The site on histidine triad nucleotide-binding protein posed a problem of mixed chemistry: nonpolar side chains on a strand and a helix lay among acidic loop residues and several lysines. A binder, here an antibody Fv, had to cover a greasy surface while accommodating charges of both signs. All structures and effects on binding were computational judgments, drawn from a model's assessment of the predicted interface rather than from measurement.

Target sequence: MNDCLFCKIAAGEIEADILYKDDQILVLKDIRPQAPVHLLVLPVEHHANLGEAAEKAPALLTALLTKCAALGLKFGGDRGYRVVANTGRDGGQTVEHLHFHLLAGRELLWPPG

Starting design: VH: QVQLVQSGGGVVQPGRSLKLSCLASGYYFSLYPMNWVKQRPGRGLEWIGRIEIGDGRTHYNQDFKDRFTISRDKSKNTLYLQMNSLRPEDTAVYYCARQDLLFLEDWGQGTLVTVSS VL: DIQMTQSPSTLSASVGDRVTITCKASENIQKQVSWYQQKPGKAPKLLIYGAKKLHTGVPSRFSGSGSGTDFTLTISSLQPDDFATYYCGQLFSLPGTFGQGTKVEVK

Here is the predicted structure of the unmutated complex.
């Protein structure tokens, strides 16, 4: 059994607020939101980060970003949204399972970090 | 405004094939899954399957998987349902529907297929 | 496969009545039920998604509730336009499934 938090959520072992799921993609509400809308878009299949997914499953990245675009239009509308993929320590990744943050519902300032 | 305009129905004999069309407009076609739903006369709704327009992945109700194929043409904003080896029990109205999250937000007007000798 | 069971199958009511339709999922679907209205000869129309969220343009007399396996659609004061067949549905776990429908008809 993988000790990954998101793998456990995808398997139904840990309960989470699921907005969307299919055999490839899971969309969750972040439990510590940083914007009025803060969603996590992630693969059901475990990939540690963006680089690994780009090498092993590039079509999955297309599907994930397509979902991000649809969610961004729904929740960000004319005001817009931001998609963030954190990688590594300085990138702020705390769970080693690829996930995109979708942020909307307020002004998202420059610089990004 | 989202519009789903259906075509391609009609009366056919058992054993024949038919291809239904659903023309989509008013939104980014590739961003949303599209679904087909069957409704036999006087009966409820039955999910046939869906397609992820962007990459073409499909999911089917097993009752239809062997005879029905969902496809799309992104350049024409058109969703298709290919129905082969038609039977009298396939007589129904067929709806296309655009999925948002986990619900069917927009529906086409329906296409009647009648399979009879 | 998740079975969606609606109750009642048919409901006779008068304008002004409070109407309640229930839907039970055979497995936990969280709040991921949707409700549709269908009139004869017309396509279904989305009323409610996520158990309780009203779709754009749907009158406020419609409301939804429930979580897990038990869900309810309520019409607070039935109007002439509300005589129709209502379906619950889920896409939470494929294959997608619908309840068998509830026909709301004139008493």
């Amino acid at each position: 059994m993988n000790d990954c938090l998101f793998c456990k959520i995808a398997a139904g072992e840990i309960e989470a607020d699921i907005l969307y799921k299919d055999d490839q993609i899971l969309v969750l509400k972040d439990i510590r939101p940083q914007a009025p809308v803060h969603l996590l878009v992630l693969p059901v299949e475990h990939h540690a980060n963006l680089g690994e997914a780009a090498e092993k499953a590039p079509a999955l990245l297309t599907a994930l970003l397509t979902k991000c675009a649809a969610l961004g239009l729904k929740f960000g509308g004319d005001r817009g949204y931001r998609v963030v993929a954190n990688t590594g320590r300085d990138g702020g990744q705390t769970v080693e399972h690829l996930h995109f943050h979708l942020l909307a519902g307020r002004e998202l300032l420059w610089p990004p970090g | 405004q989202v519009q789903l305009v259906q075509s391609g129905g009609g009366v056919v004999q058992p054993g024949r094939s038919l291809k239904l069309s659903c023309l989509a407009s008013g939104y980014y076609f590739s961003l949303y899954p599209m679904n087909w739903v069957k409704q036999r006369p006087g009966r409820g709704l039955e999910w046939i399957g869906r397609i992820e327009i962007g990459d073409g992945r499909t999911h089917y109700n097993q009752d239809f998987k062997d005879r029905f194929t969902i496809s799309r043409d992104k350049s024409k904003n058109t969703l298709y349902l290919q129905m082969n080896s038609l039977r009298p029990e396939d007589t129904a109205v067929y709806y296309c529907a655009r999925q948002d999250l986990l619900f069917l937000e927009d529906w086409g007007q329906g296409t009647l297929v009648t399979v009879s000798s | 496969d998740i079975q969606m069971t609606q109750s009642p199958s048919t409901l006779s009511a008068s304008v002004g009545d409070r109407v309640t339709i229930t839907c039970k999922a055979s497995e936990n679907i969280q709040k991921q039920v949707s409700w549709y209205q269908q009139k004869p000869g017309k396509a279904p129309k989305l009323l409610i998604y996520g158990a309780k969220k009203l779709h754009t343009g749907v009158p406020s007399r419609f409301s939804g509730s429930g979580s897990g396996t038990d869900f309810t659609l309520t019409i607070s004061s039935l109007q002439p336009d509300d005589f129709a067949t209502y379906y619950c549905g889920q896409l939470f776990s494929l294959p997608g499934t619908f309840g068998q429908g509830t026909k709301v008809e004139v008493k």

Binder residues are marked H: (heavy chain) or L: (light chain), and unprefixed residues belong to the target. Numbering is sequential along each chain. Each trial modified the working design, the best so far, and its substitutions were carried forward only if predicted binding improved.

Trial 1 combined H:Leu101Ile and H:Leu102Ala in CDR-H3, where the leucines had rested on Lys74 and Tyr20, respectively. With both in place, the binder was predicted to roughly match the working design. H:Ile101 lay against Leu19, Leu71 and Phe75, while H:Ala102 only grazed Tyr20. The new packing, a hydrogen bond from H:Arg50 to Tyr20 and a salt bridge from H:Glu105 to Lys74 may have compensated for the smaller side chain.

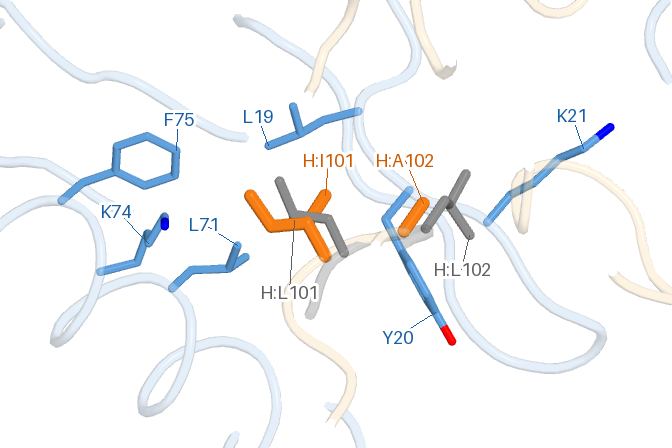
H:Leu101Ile and H:Leu102Ala near Leu19, Tyr20, Leu71, Lys74 and Phe75, with old side chains gray, new ones orange and target residues blue. Throughout, dashed lines are the polar contacts of just the one model drawn; the text counts only contacts that most of the models share.

Trial 2 paired H:Arg57His with H:Leu102Met. The CDR-H2 arginine had formed a salt bridge with Asp23 and had packed against and hydrogen-bonded to Gln24, while the leucine contacted Tyr20. In the model, the pair rendered the binder less adherent. H:Met102 stayed on Tyr20, but H:His57 offered only a hydrogen bond to Asp23, and H:His59 let go of that aspartate. Losing the positive charge beside the acidic loop was the likelier cause, although H:Arg50 gained a salt bridge with Asp22.

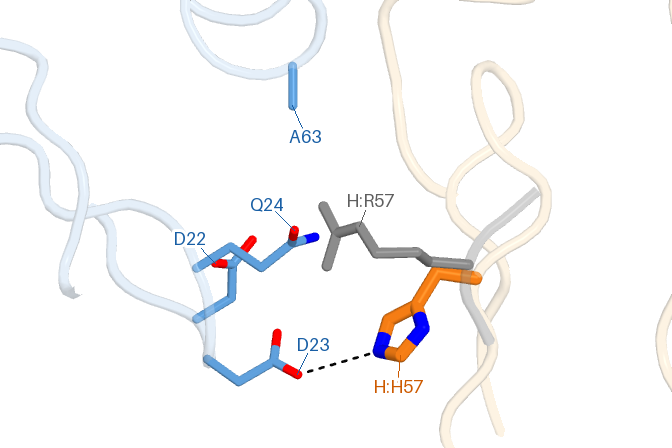
H:Arg57His beside Asp22, Asp23 and Gln24.

Trial 3 introduced H:Leu102Gln at the Tyr20 contact and L:Phe92Leu in CDR-L3, where the ring had covered Ile18 and Lys21. The expectation from the model was weaker binding. H:Gln102 retained Tyr20 and hydrogen-bonded to the Lys21 backbone, but L:Leu92 scarcely reached Lys21, and L:Gln30 lost its backbone hydrogen bonds to Ala16 and Ile18. Leucine may have been too small to replace the ring.

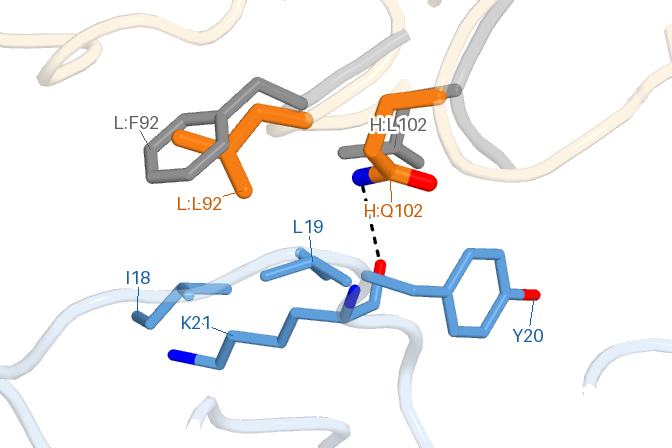
H:Leu102Gln and L:Phe92Leu along target residues Ile18 to Lys21.

Trial 4 combined H:Tyr28Ser in CDR-H1 with L:Phe92Leu, removing rings that had lain on Leu73 and on Ile18 and Lys21, respectively. The substitutions compromised predicted affinity. H:Ser28 hardly met Leu73, L:Leu92 held only Ile18, and H:Tyr32 came away from Ala70. Reduced nonpolar coverage at either position could have explained the decline.

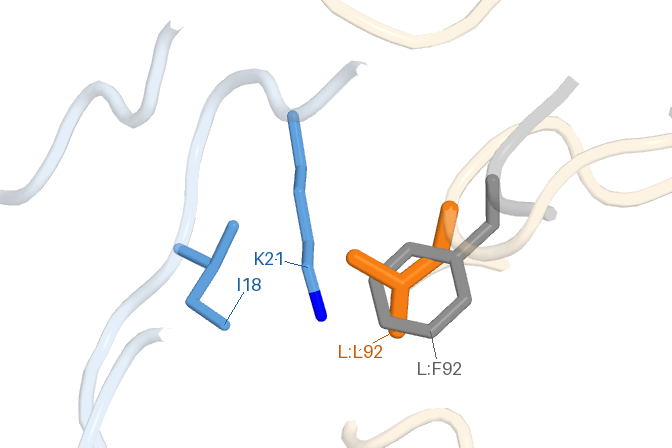
L:Phe92Leu with Ile18 and Lys21.

Trial 5 made H:Gln99Trp, at a CDR-H3 residue that had skimmed Tyr20, and L:Phe92Glu, over Ile18 and Lys21. When both were made, computed binding went down sharply. The complex could not be modelled reliably, so no contacts could be assigned. A carboxylate against Ile18 and crowding by the tryptophan were both possible causes.

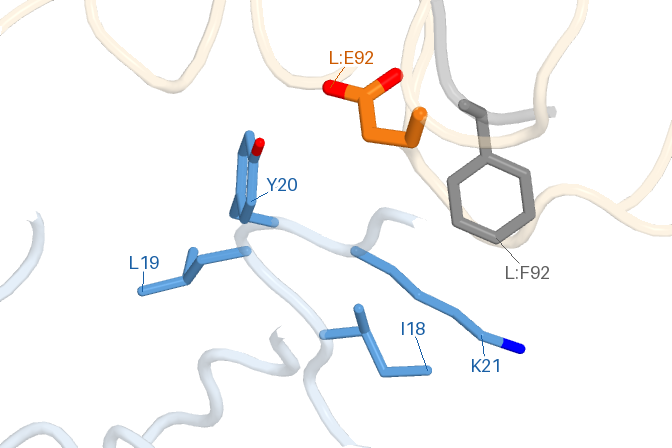
L:Phe92Glu with Ile18, Leu19, Tyr20 and Lys21.

Trial 6 joined H:Arg57Lys, facing Asp23 and Gln24, with L:Gln30Asn in CDR-L1. The glutamine had leaned on Ile18 and hydrogen-bonded to the backbone of Ala16 and Ile18. By the prediction, the pair probably made little difference to binding. H:Lys57 kept the Asp23 salt bridge but not the Gln24 contacts, and L:Asn30 kept only the Ala16 bond. This suggested that charge mattered more at H:57 than contact with Gln24.

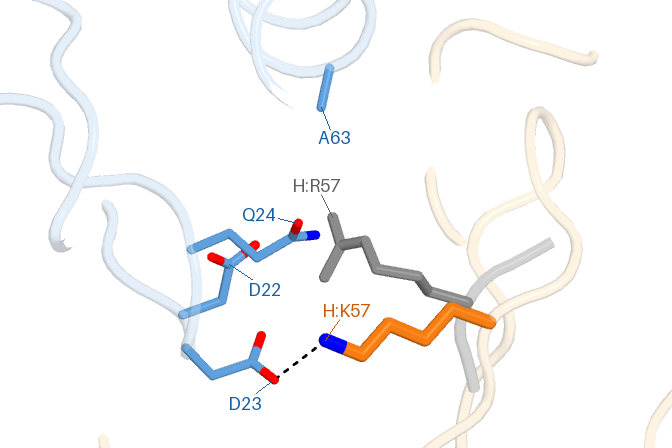
H:Arg57Lys beside Asp22, Asp23 and Gln24.

Trial 7 combined L:Gln30Asn, at the Ala16 and Ile18 contact, with L:Lys53Ser, which removed a CDR-L2 positive charge lying near Lys29. So modified, the binder was about level with the working design in predicted binding. L:Asn30 again bonded only to Ala16, and L:Ser53 made no lasting contact. Any relief of repulsion was apparently small or offset.

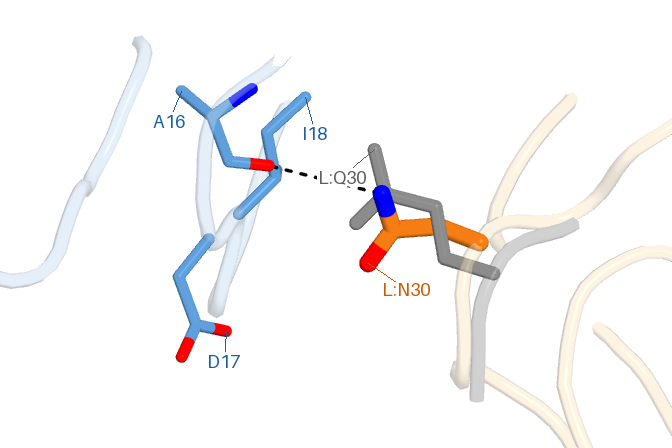
L:Gln30Asn near Ala16, Asp17 and Ile18.

Trial 8 introduced H:Tyr32Ile and H:Gln99Phe. The CDR-H1 tyrosine had rested on Ala70, and the glutamine had only brushed Tyr20. The changes left the modelled binder about as adherent as before. H:Phe99 packed against Tyr20, whereas H:Ile32 merely grazed Leu73. CDR-H2 also changed partners: H:Arg57 lost its Asp23 salt bridge and met Ala63, while H:Glu52 paired with Lys67. These gains and losses may have cancelled.

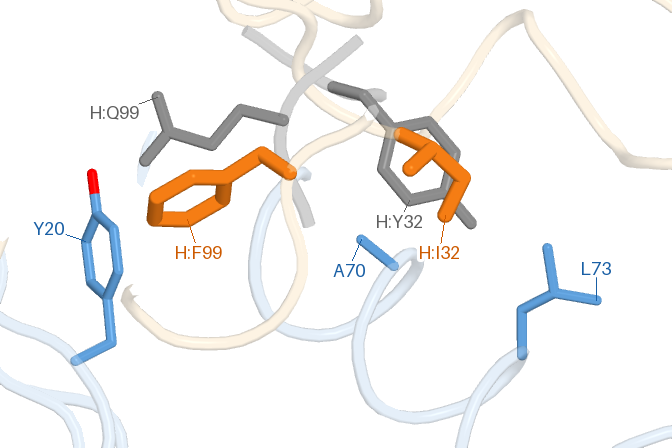
H:Tyr32Ile and H:Gln99Phe with Tyr20, Ala70 and Leu73.

Trial 9 paired H:Asp55Trp, at a CDR-H2 residue in marginal contact with Gln24 and Ala63, with L:Gln30Met, which removed the amide bonded to Ala16 and Ile18. Binding was expected to be essentially unchanged. H:Trp55 spread across Gln24, Ala59, Leu60 and Ala63, and H:Arg50 engaged Tyr20 and Asp22, while L:Met30 kept only the packing against Ile18. The added surface may have been worth little, or may have balanced the lost hydrogen bonds.

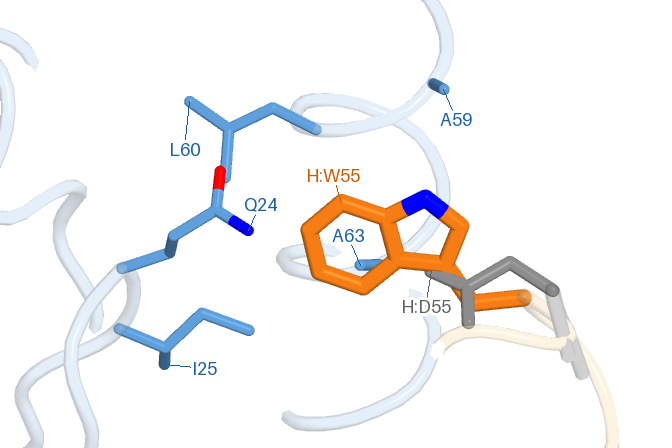
H:Asp55Trp with Gln24, Ala59, Leu60 and Ala63.

Trial 10 made H:Tyr28Asp at the Leu73 contact and H:Arg57Tyr at the contact with Asp23 and Gln24. These substitutions severely compromised computed affinity. H:Asp28 found no stable partner, and H:Tyr57 lay on Gln24 with no salt bridge. Giving up a nonpolar contact and a charge pair together probably explained the size of the loss.

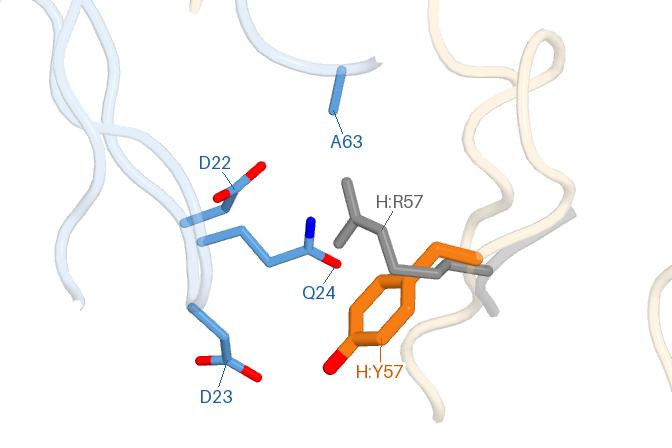
H:Arg57Tyr beside Asp22, Asp23 and Gln24.

Trial 11 combined L:Gln30Arg and L:Phe92Trp. Both original residues had touched Ile18, with the glutamine also bonding to Ala16 and the phenylalanine also covering Lys21. When these were made, predicted binding went up, and the variant became the working design. L:Arg30 formed a salt bridge with Glu15, while L:Trp92 preserved the old packing and added a backbone hydrogen bond to Lys21. Either the broader ring or the new charge pair could have contributed.

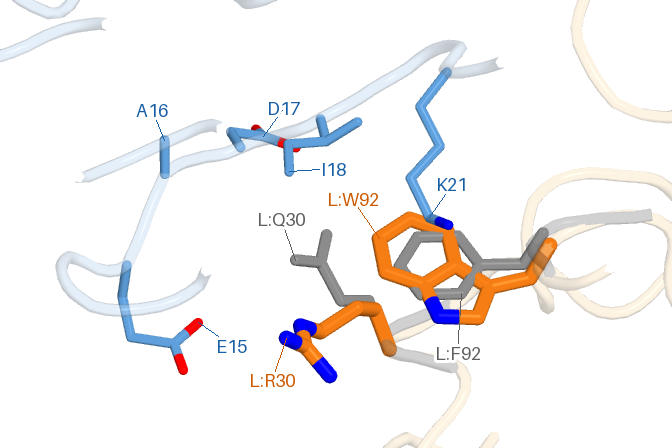
L:Phe92Trp and L:Gln30Arg with Glu15, Ile18 and Lys21.

Trial 12 applied L:Arg30Gln, withdrawing the partner of Glu15, and L:Lys53Thr, removing the charge near Lys29. According to the model, this probably made no real difference to binding. L:Gln30 regained its backbone bonds to Ala16 and Ile18, and L:Thr53 had no persistent contact. The salt bridge thus seemed replaceable, which pointed to L:Trp92 as the source of the preceding gain, although the threonine prevented a clean comparison. The working design kept L:Arg30.

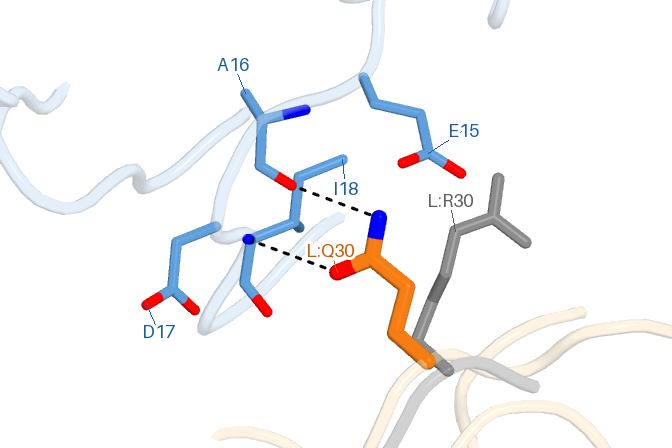
L:Arg30Gln near Glu15, Ala16 and Ile18.

Trial 13 introduced H:Glu52His and H:Asp100Glu. The CDR-H2 glutamate had sat close to the similarly charged Asp22, and the CDR-H3 aspartate had lain against Lys74 in a salt bridge. With both in place, the binder was predicted to outperform the working design, and replaced it. H:His52 packed against Asp22, and H:Glu100 stayed on Lys74 without the salt bridge. Relief of repulsion at the acidic loop was a plausible reason, but neither substitution was tested alone.

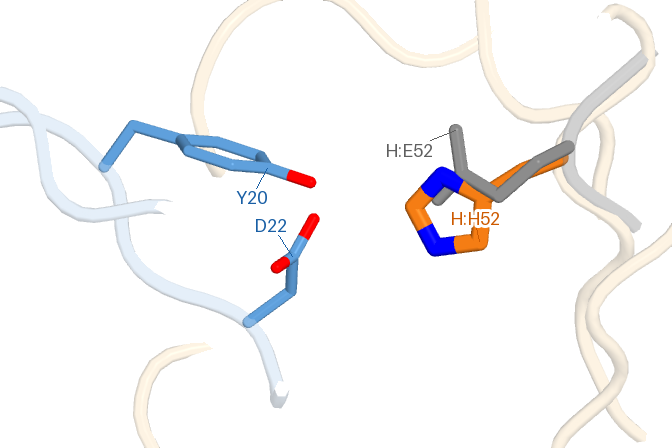
H:Glu52His with Tyr20 and Asp22.

Trial 14 paired H:Leu31Tyr with L:Tyr49His. The CDR-H1 leucine had covered Thr66, Ala69 and Ala70, and the framework tyrosine had contacted Lys74. The pair rendered the modelled binder neither clearly more nor less adherent. H:Tyr31 kept the helix contacts and extended to Leu73, while L:His49 scarcely met Lys74, so a small gain may have offset a small loss.

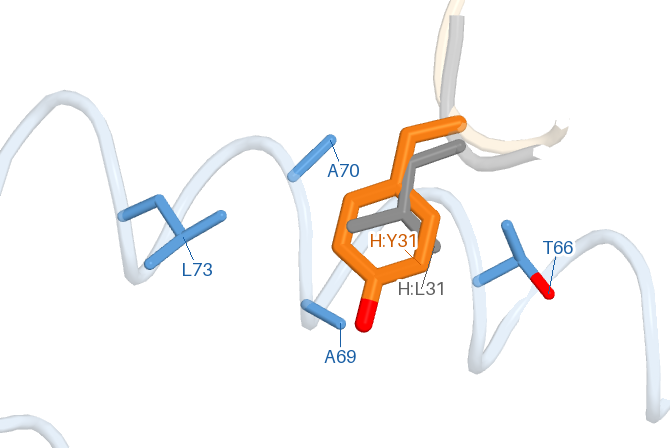
H:Leu31Tyr with Thr66, Ala69, Ala70 and Leu73.

Trial 15 made H:Ser30Glu, at a CDR-H1 residue that had grazed Thr66, and H:Leu101Ile, where the leucine now rested on Leu19 and Lys74. The pair was expected to weaken binding. H:Glu30 remained marginal, H:Ile101 added Phe75, and L:Arg30 lost its Glu15 salt bridge. The contacts did not readily explain the result, since both the isoleucine and the loss of that bridge had been tolerated in other combinations.

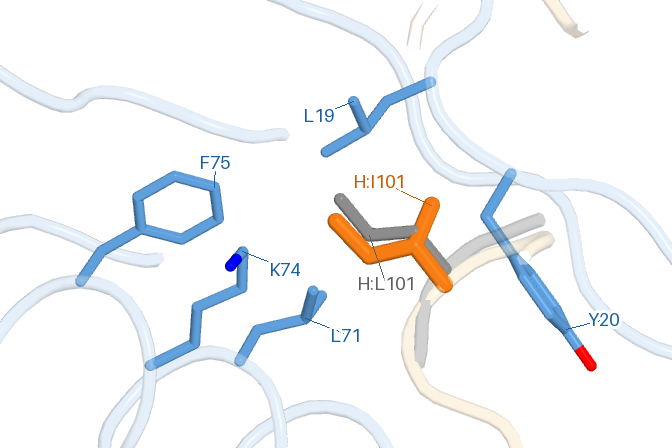
H:Leu101Ile with Leu19, Lys74 and Phe75.

Trial 16 combined H:Arg57Gln and H:Leu101Thr. In the working design, the arginine formed salt bridges with Asp22 and Asp23 and held Gln24, and the leucine lay on Leu19 and Lys74. The substitutions greatly reduced predicted affinity, and no dependable binding geometry emerged. Neutralizing H:57 fitted the earlier losses there, though a small polar residue at H:101 may also have been costly.

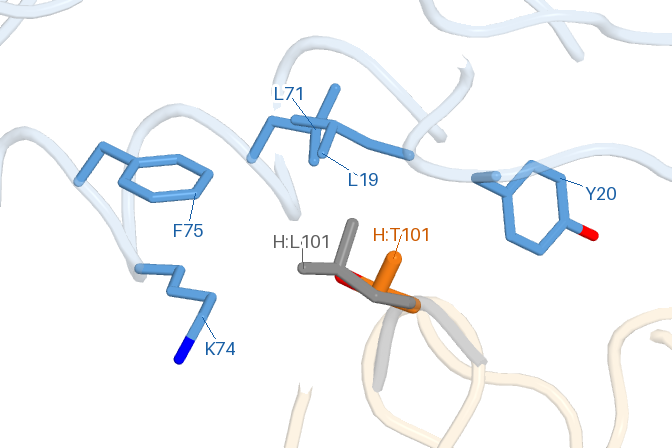
H:Leu101Thr, with the variant laid onto the earlier design's pose, near Leu19, Lys74 and Phe75.

Trial 17 enlarged CDR-H3 side chains through H:Leu101Phe and H:Phe103Trp. The leucine had contacted Leu19 and Lys74, and the phenylalanine had only skimmed Lys74. With these changes, computed binding fell steeply. H:Phe101 reached Leu71 and Phe75 as well, H:Trp103 had no consistent contact, and H:Glu100 exchanged packing for a salt bridge with Lys74. These contacts did not account for the loss; the extra bulk may have strained the loop.

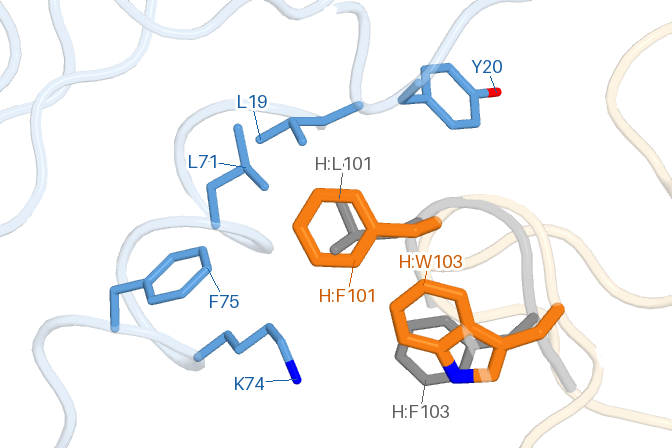
H:Leu101Phe and H:Phe103Trp with Leu19, Leu71, Lys74 and Phe75.

Trial 18 joined H:Asp55Leu, at the fringe of Gln24 and Ala63, with H:Leu102Phe, at the Tyr20 contact. By the prediction, the pair probably impaired binding. H:Leu55 met Ala63 and H:Phe102 covered Leu19, Tyr20 and Lys21, but H:His52 and H:Arg57 both lost Asp22, and H:Leu31 lost Thr66. The new packing may have displaced more useful interactions.

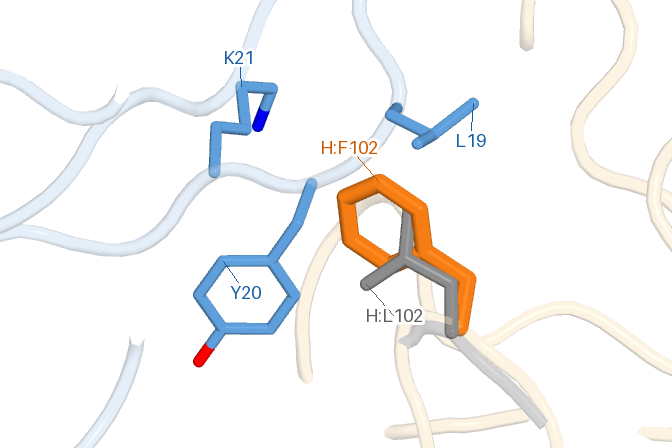
H:Leu102Phe with Leu19, Tyr20 and Lys21.

The best design overall came from trial 13. It carried H:Glu52His, H:Asp100Glu, L:Gln30Arg and L:Phe92Trp, had a confidently modelled interface, and was predicted to bind better than the starting design.

Final design: VH: QVQLVQSGGGVVQPGRSLKLSCLASGYYFSLYPMNWVKQRPGRGLEWIGRIHIGDGRTHYNQDFKDRFTISRDKSKNTLYLQMNSLRPEDTAVYYCARQELLFLEDWGQGTLVTVSS VL: DIQMTQSPSTLSASVGDRVTITCKASENIRKQVSWYQQKPGKAPKLLIYGAKKLHTGVPSRFSGSGSGTDFTLTISSLQPDDFATYYCGQLWSLPGTFGQGTKVEVK

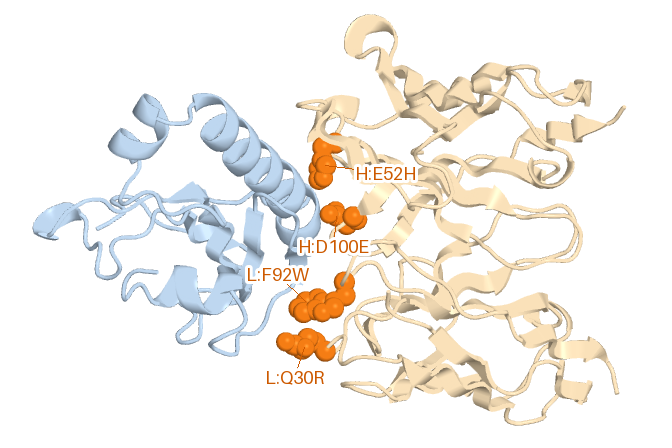
The final complex, with the target pale blue, the binder pale orange and side chains that differ from the start as orange spheres.

Because substitutions came in pairs, preferences at single positions remained inferences. At the acidic loop of Asp22 and Asp23, the predictions favored a positive side chain at H:57, either arginine or lysine, and histidine over glutamate at H:52 when accompanied by H:Glu100. Over Ile18 and Lys21 they favored a large aromatic residue at L:92, with tryptophan in the best design. The helix was covered by H:Tyr28, H:Leu31 and H:Tyr32, while medium-sized aliphatic side chains at H:101 and H:102 suited Leu19, Tyr20 and Lys74. L:30 and L:53 accepted several kinds of residue.

The predictions disfavored variants that removed the charge at H:57, gave up the ring at L:92 or H:28, or put bulkier aromatics at H:101 to H:103. Extra contact alone did not reliably help: the favored designs kept aromatic cover on the nonpolar patches and complementary charge at the acidic loop.